# Side-chain swaps in an antibody Fv against a Mesorhizobium DUF982 protein

The target was a DUF982 domain-containing protein from Mesorhizobium, possibly a single domain of it.

Target sequence: MLRRRFNRTCLSPHDLDICERVFDQVCADEQLDPLDPDTEILAVMVVAIFRNAHTSERELLEAVRSRRQKVAGTAH

Starting antibody Fv: VH: QVQLVQSGAEVKKPGASVKVSCKASGYTFRSYVINWVRQAPGQGLEWMGWIARRFGVTDYAQKVQGRVTMTADTSTSTAYMDLRSLRSDDTAVYYCARADSRKSYASLGVWGQGTTVTVSS VL: DIVMTQTPLSLSVTPGQPASISCKSSQSLLFSDGNTSLYWYLQKPGQPPQLLIYEVSNRASGVPDRFSGSGSGTDFTLKISRVEAEDVGIYYCMQAVQLPLTFGQGTKVEIK

In silico complex, binder last:
Amino acid sequence: MLRRRFNRTCLSPHDLDICERVFDQVCADEQLDPLDPDTEILAVMVVAIFRNAHTSERELLEAVRSRRQKVAGTAH
Amino acid sequence: QVQLVQSGAEVKKPGASVKVSCKASGYTFRSYVINWVRQAPGQGLEWMGWIARRFGVTDYAQKVQGRVTMTADTSTSTAYMDLRSLRSDDTAVYYCARADSRKSYASLGVWGQGTTVTVSS
Amino acid sequence: DIVMTQTPLSLSVTPGQPASISCKSSQSLLFSDGNTSLYWYLQKPGQPPQLLIYEVSNRASGVPDRFSGSGSGTDFTLKISRVEAEDVGIYYCMQAVQLPLTFGQGTKVEIK
Repeated sequence: MLRRRFNRTCLSPHDLDICERVFDQVCADEQLDPLDPDTEILAVMVVAIFRNAHTSERELLEAVRSRRQKVAGTAH
Repeated sequence: QVQLVQSGAEVKKPGASVKVSCKASGYTFRSYVINWVRQAPGQGLEWMGWIARRFGVTDYAQKVQGRVTMTADTSTSTAYMDLRSLRSDDTAVYYCARADSRKSYASLGVWGQGTTVTVSS
Repeated sequence: DIVMTQTPLSLSVTPGQPASISCKSSQSLLFSDGNTSLYWYLQKPGQPPQLLIYEVSNRASGVPDRFSGSGSGTDFTLKISRVEAEDVGIYYCMQAVQLPLTFGQGTKVEIK
């Protein structure tokens, strides 16, 4: 069992702004309404990826896009 | 119009709990972060924590970590702050506050009217 | 935690005269994206705080242009070019570079 992971458990206001911009962009890419409650799973995934790996908006966007492509491929 | 309306004043004994409500109107409640800020009598402002409901994020100030729970009920557009194991130095006015826009969580431009919590033995 | 230090803690001003409030942070508020997360609030007697200035120098909606903010790094200033009776209250600076969000001690502005 891994007792510790190096991730970002506390998010600054700036970090949440990054996550929201990435979330909005991915919603636009996939033609989802960002205000639709059904997109909350995507929003949670964006934060989860951010906490584990990324500090820049561009890097987060690419990581989320990659993850979404994999999920879409397996959900067919 | 955007508005935050808080629950009424509370008087509590040490060791009790208090749950302050913050009812939002005039905007898409689940899309904005709610911050909680308190102010002891004659003192400055102290950030207690926040809840970003849409992202599933809740963060608390270290001073109150373990004693506070912040929740949000999207069906009633109401945020809650539950503070447990009350001490006399928890006596304060408690504010909820929302950012000016969905894209910035740091500009606390909308504030509730405040809820006075008095903790006395 | 980032410590925010305001000076003066109290200020008594003749109506129509300028006022200036200093806010210093224990570390830089410049973030890697070039933004500086420094905010000013006014708490009028018996009221909740209200946002005056966001990101150092931008006035919030409805804030008169007699209020201005400036500064960089760790040193920031709020100026009121002509103090009016409605400007009385306690002014707070706040940083939002990191959690916890932290406020200065407040500067009480009074009319004499």

The site was mostly helical. It took in target residues between T9 and D24, including a short loop at C10 to S12, and others between P34 and R51. Numbering runs sequentially along each chain shown.

Every structure and outcome here was computed, and none was measured in a laboratory. Each trial made one swap in the template, the best design up to that point, and a swap was carried forward only where stated.

## CDR-L3 and the target's short loop

Provided light-chain L99V was present, the binder's hold on the target was predicted to stay about the same. Leucine had rested against target C10 and L11, whereas valine reached only C10. Heavy-chain V57 picked up a contact with target L11, which may have compensated.

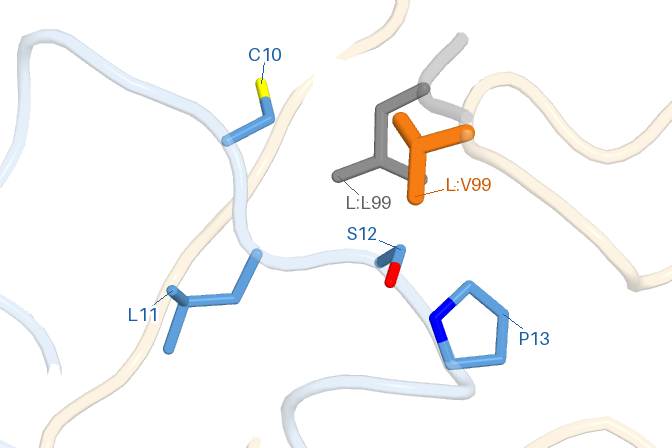
Light-chain L99V is shown beside target C10 to P13, with the old side chain gray, the new one orange and target residues blue. The close-ups each come from a single predicted structure, whose polar contacts are dashed; the text counts only contacts that most of the models share.

With light-chain L101F, predicted binding held steady. Phenylalanine lay against target P13 as leucine had, so the ring brought no new partner. Packing against target E20 passed from heavy-chain R102 to K103.

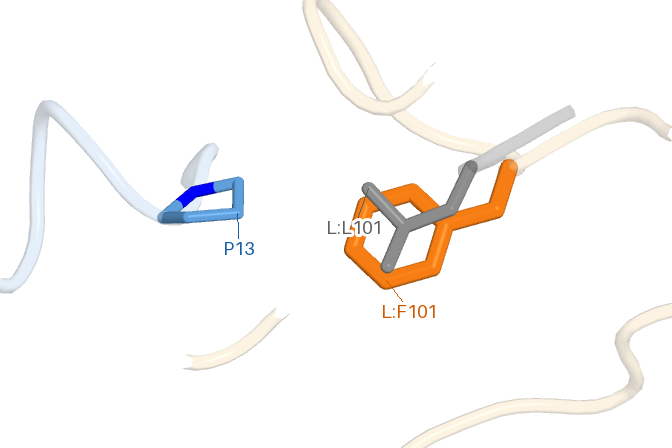
Light-chain L101F is shown beside target P13.

In models of the complex, the light-chain L101V variant bound about as favorably as the template. Valine only grazed target P13, and heavy-chain A106 lost contact with that proline, while heavy-chain F55 and V57 gained contacts with target L16 and L11, respectively. Side-chain size seemed to matter little here.

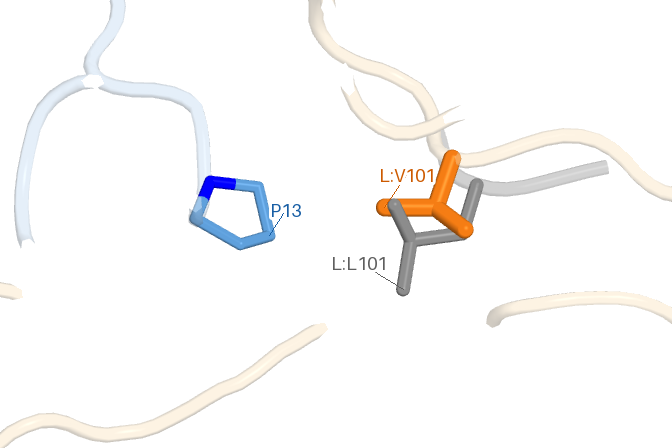
Light-chain L101V is shown beside target P13.

## CDR-H2 and the target's helices

The heavy-chain F55K variant was expected to bind far less avidly than the template. Phenylalanine had covered target C19, E20, A43 and V47, and with lysine the binder could not be placed reliably. A charge probably suited this largely nonpolar patch poorly, despite the nearby glutamate.

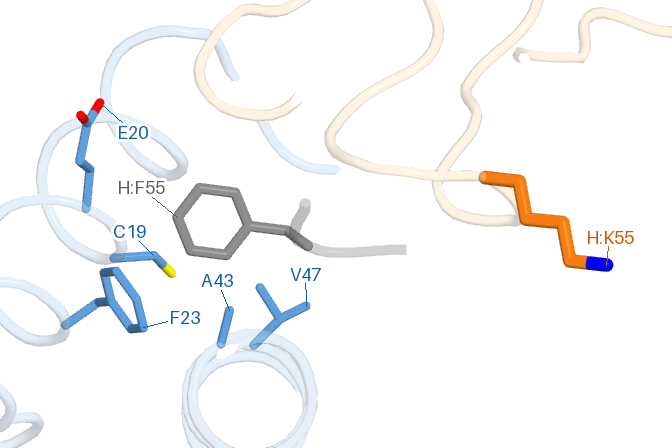
Heavy-chain F55K is overlaid on the template's pose near target C19, E20, F23, A43 and V47.

When heavy-chain R54K was introduced, the modelled complex was far tighter, and this variant became the template. Both side chains formed a salt bridge with target E20 and lay against F23 and A43, so their contacts did not explain the gain. The slimmer lysine may have fitted more easily than arginine's broad guanidinium group.

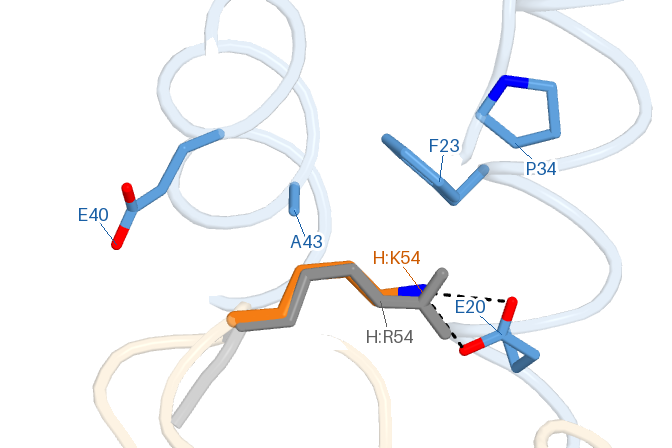
Heavy-chain R54K is shown among target E20, F23, P34, E40 and A43.

## The region from target L35 to E40

Provided heavy-chain T28Y was present, the computed hold on the target was essentially unchanged. Tyrosine kept threonine's contact with target L35 and added a hydrogen bond to its backbone. Two losses may have offset this: heavy-chain R102 no longer touched target L35, and heavy-chain K103 gave up a salt bridge with target D24.

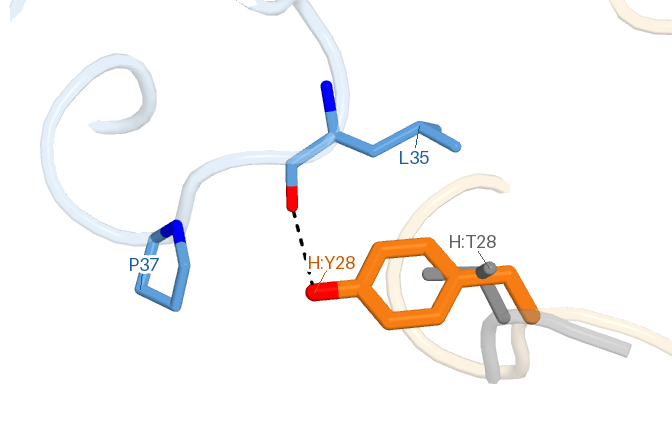
Heavy-chain T28Y is shown beside target L35 and P37.

With heavy-chain R53P, predicted binding weakened sharply. Arginine had formed a salt bridge with target E40, and the variant had no dependable bound arrangement. Proline both removes the charge and restricts the backbone, and this trial could not separate the two effects.

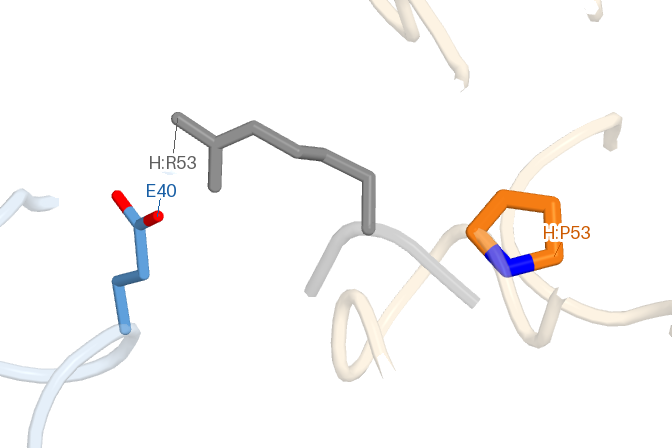
Heavy-chain R53P is shown beside target E40.

## Both chains around target L11 to P13

In the modelled complex, the light-chain L99F variant bound far less favorably than the template. Leucine had contacted target C10, L11 and P13, whereas phenylalanine met L11, S12 and P13. Heavy-chain W50 lost its contacts with target S12 and P13, and heavy-chain D59 lost target C10. The ring probably crowded the place where both chains met the loop.

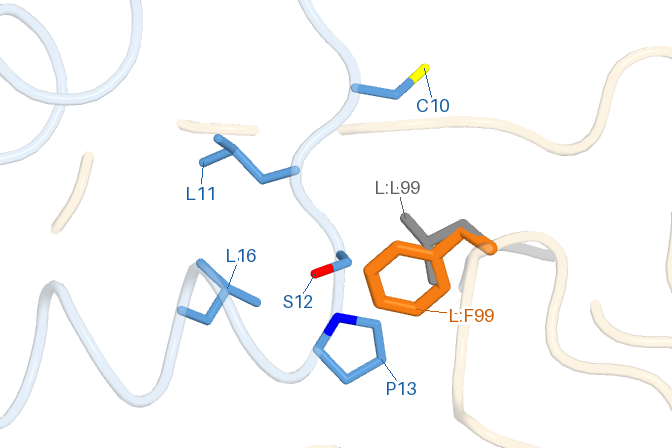
Light-chain L99F is shown with target C10 to P13 and L16.

The heavy-chain W50V variant was expected to bind about as well as the template. Tryptophan had covered target S12, P13 and L16, while valine made no consistent contact. Heavy-chain A52 reached target L16 and heavy-chain S104 hydrogen-bonded to target D17, although heavy-chain T28, R30 and R102 lost packing. The large ring therefore appeared dispensable.

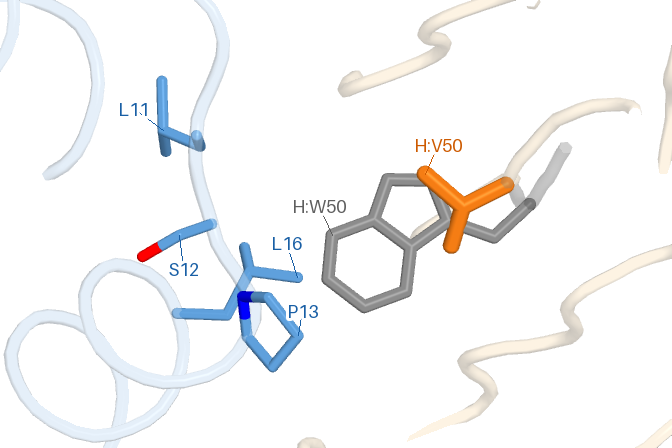
Heavy-chain W50V is shown with target L11, S12, P13 and L16.

## The patch around target E20 and A43

When heavy-chain F55Y was introduced, the predicted complex was weaker. Tyrosine retained target E20, A43 and V47 but exchanged C19 for L16. Heavy-chain T28 and R102 also lost target L35, and heavy-chain K103 lost its salt bridge with target D24. As with lysine, a polar group seemed costly on this patch, even with the ring kept.

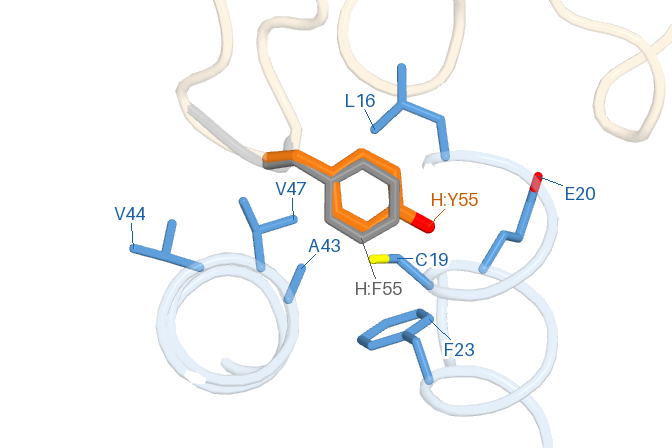
Heavy-chain F55Y is shown among target L16, C19, E20, A43 and V47.

Provided heavy-chain K54M was present, the binder's hold was predicted to loosen greatly. Methionine still lay against target F23 but lacked lysine's salt bridge with E20 and its contact with A43. Other losses included the backbone hydrogen bond from heavy-chain Y105 to target D17. Because methionine resembles lysine in length, the missing charge was the likeliest cause.

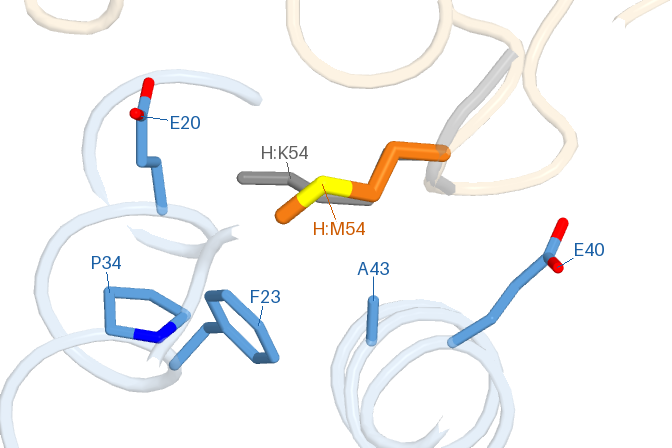
Heavy-chain K54M is shown among target E20, F23, P34, E40 and A43.

## The target's short loop and E40

With light-chain L99W, computed binding fell steeply. Tryptophan hydrogen-bonded to the backbone of target L11 and lay against S12 and P13, giving up leucine's packing with C10 and L11. Heavy-chain W50 again lost target S12 and P13, and heavy-chain V57 lost target V47. Since removing heavy-chain W50 had been tolerated, crowding seemed a better explanation than the loss of its contacts alone.

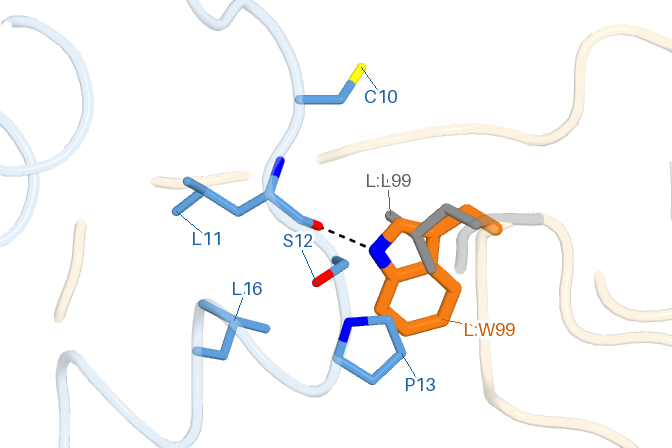
Light-chain L99W is shown with target C10 to P13 and L16.

In models, the heavy-chain R53T variant bound far less favorably than the template. Threonine could not replace arginine's salt bridge with target E40, and no trustworthy placement emerged. Threonine lacks proline's backbone restriction, so the two swaps together pointed to a need for the long, positive side chain.

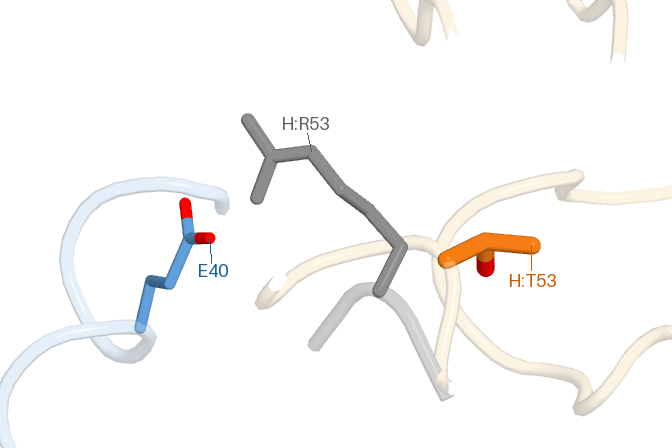
Heavy-chain R53T is overlaid on the template's pose beside target E40.

The heavy-chain W50Y variant was expected to bind more avidly than the template, and it was carried forward. Tyrosine kept target L16, gave up S12 and P13, and hydrogen-bonded to the backbone of L11. Heavy-chain D59 also gained a hydrogen bond to that backbone, while light-chain L99 shifted from target C10 to S12. Loops often leave backbone groups free for pairing, and these bonds plausibly supplied what neither tryptophan nor valine had offered.

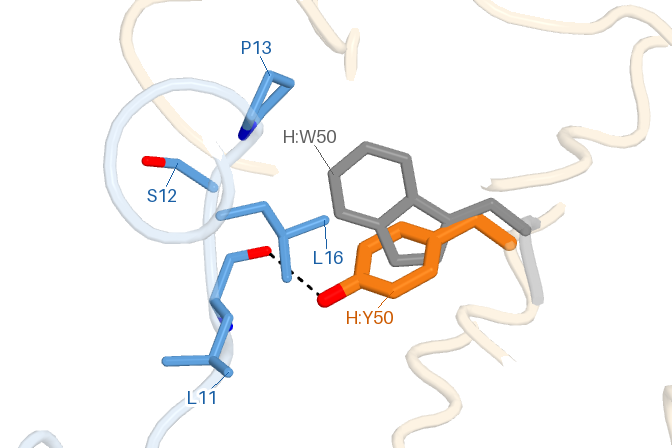
Heavy-chain W50Y is shown with target L11, S12, P13 and L16.

## Along the target helix from P13

When heavy-chain Y105H was introduced, the computed complex was tighter, and the swap joined the template. Histidine preserved the backbone hydrogen bond to target D17, the hydrogen bond to E20 and the packing against L16 and D17. Its remaining packing moved from target E20 to P13. The smaller ring may have sat more comfortably, although the contacts changed too little to settle the cause.

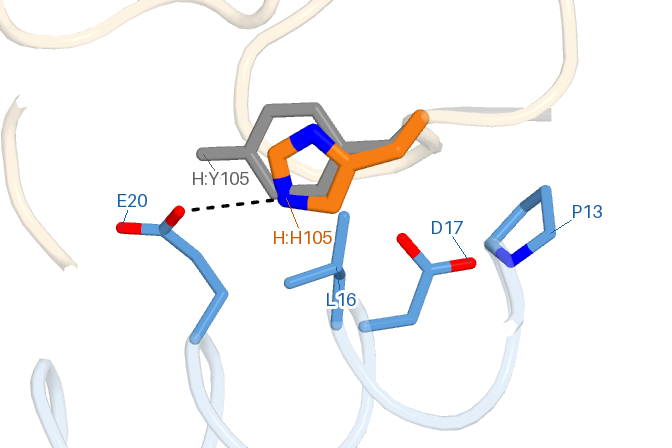
Heavy-chain Y105H is shown with target P13, L16, D17 and E20.

Provided light-chain F31D was present, the predicted hold remained much the same. Aspartate touched target H14, as phenylalanine had. A hydrogen bond to that histidine passed from light-chain S37 to S32, and light-chain D33 gained packing with target H14 and a salt bridge with R21. The rearrangement brought no evident net benefit.

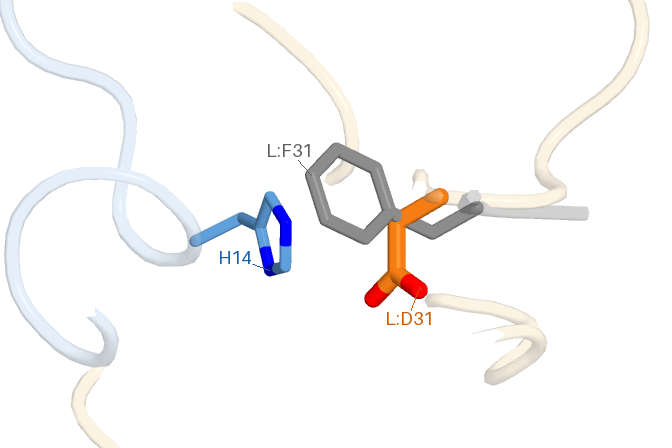
Light-chain F31D is shown beside target H14.

With heavy-chain F55K, now made in the updated template, predicted binding again dropped sharply. Phenylalanine had still covered target C19, E20, A43 and V47, and the lysine variant could not be positioned with confidence. The intervening swaps had apparently not eased the dependence on this nonpolar ring.

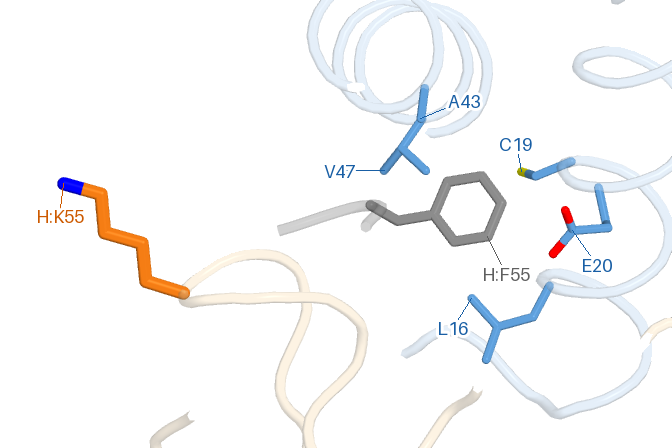
Heavy-chain F55K is overlaid on the template's pose near target L16, C19, E20, A43 and V47.

## The interface as a whole

The best design carried heavy-chain W50Y/R54K/Y105H and an unchanged light chain. It was predicted to bind far better than the starting Fv, through a confidently modelled interface.

Final design: VH: QVQLVQSGAEVKKPGASVKVSCKASGYTFRSYVINWVRQAPGQGLEWMGYIARKFGVTDYAQKVQGRVTMTADTSTSTAYMDLRSLRSDDTAVYYCARADSRKSHASLGVWGQGTTVTVSS VL: DIVMTQTPLSLSVTPGQPASISCKSSQSLLFSDGNTSLYWYLQKPGQPPQLLIYEVSNRASGVPDRFSGSGSGTDFTLKISRVEAEDVGIYYCMQAVQLPLTFGQGTKVEIK

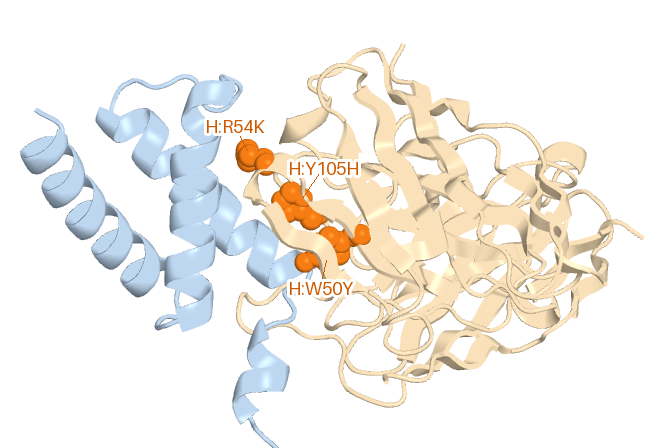
The final complex is shown with the target pale blue, the binder pale orange and the side chains that differ from the start as orange spheres.

The predictions favored a binder built around heavy-chain positions 53 to 55. Position 53 called for arginine opposite target E40. Position 54 called for a positive charge at target E20, with lysine well ahead of arginine. Position 55 was best served by phenylalanine on the patch formed by target C19, A43 and V47. Around this core, the models preferred heavy-chain Y50, bonded to the backbone of target L11, and heavy-chain H105 against target P13, L16 and D17.

The predictions argued against removing the charge at heavy-chain 53 or 54, adding polarity at heavy-chain 55, or placing a bulky aromatic at light-chain 99, where leucine or valine sufficed. Heavy-chain 28 and light-chain 31 and 101 tolerated the swaps tried without gaining from them. An added hydrogen bond or salt bridge did not by itself ensure better predicted binding.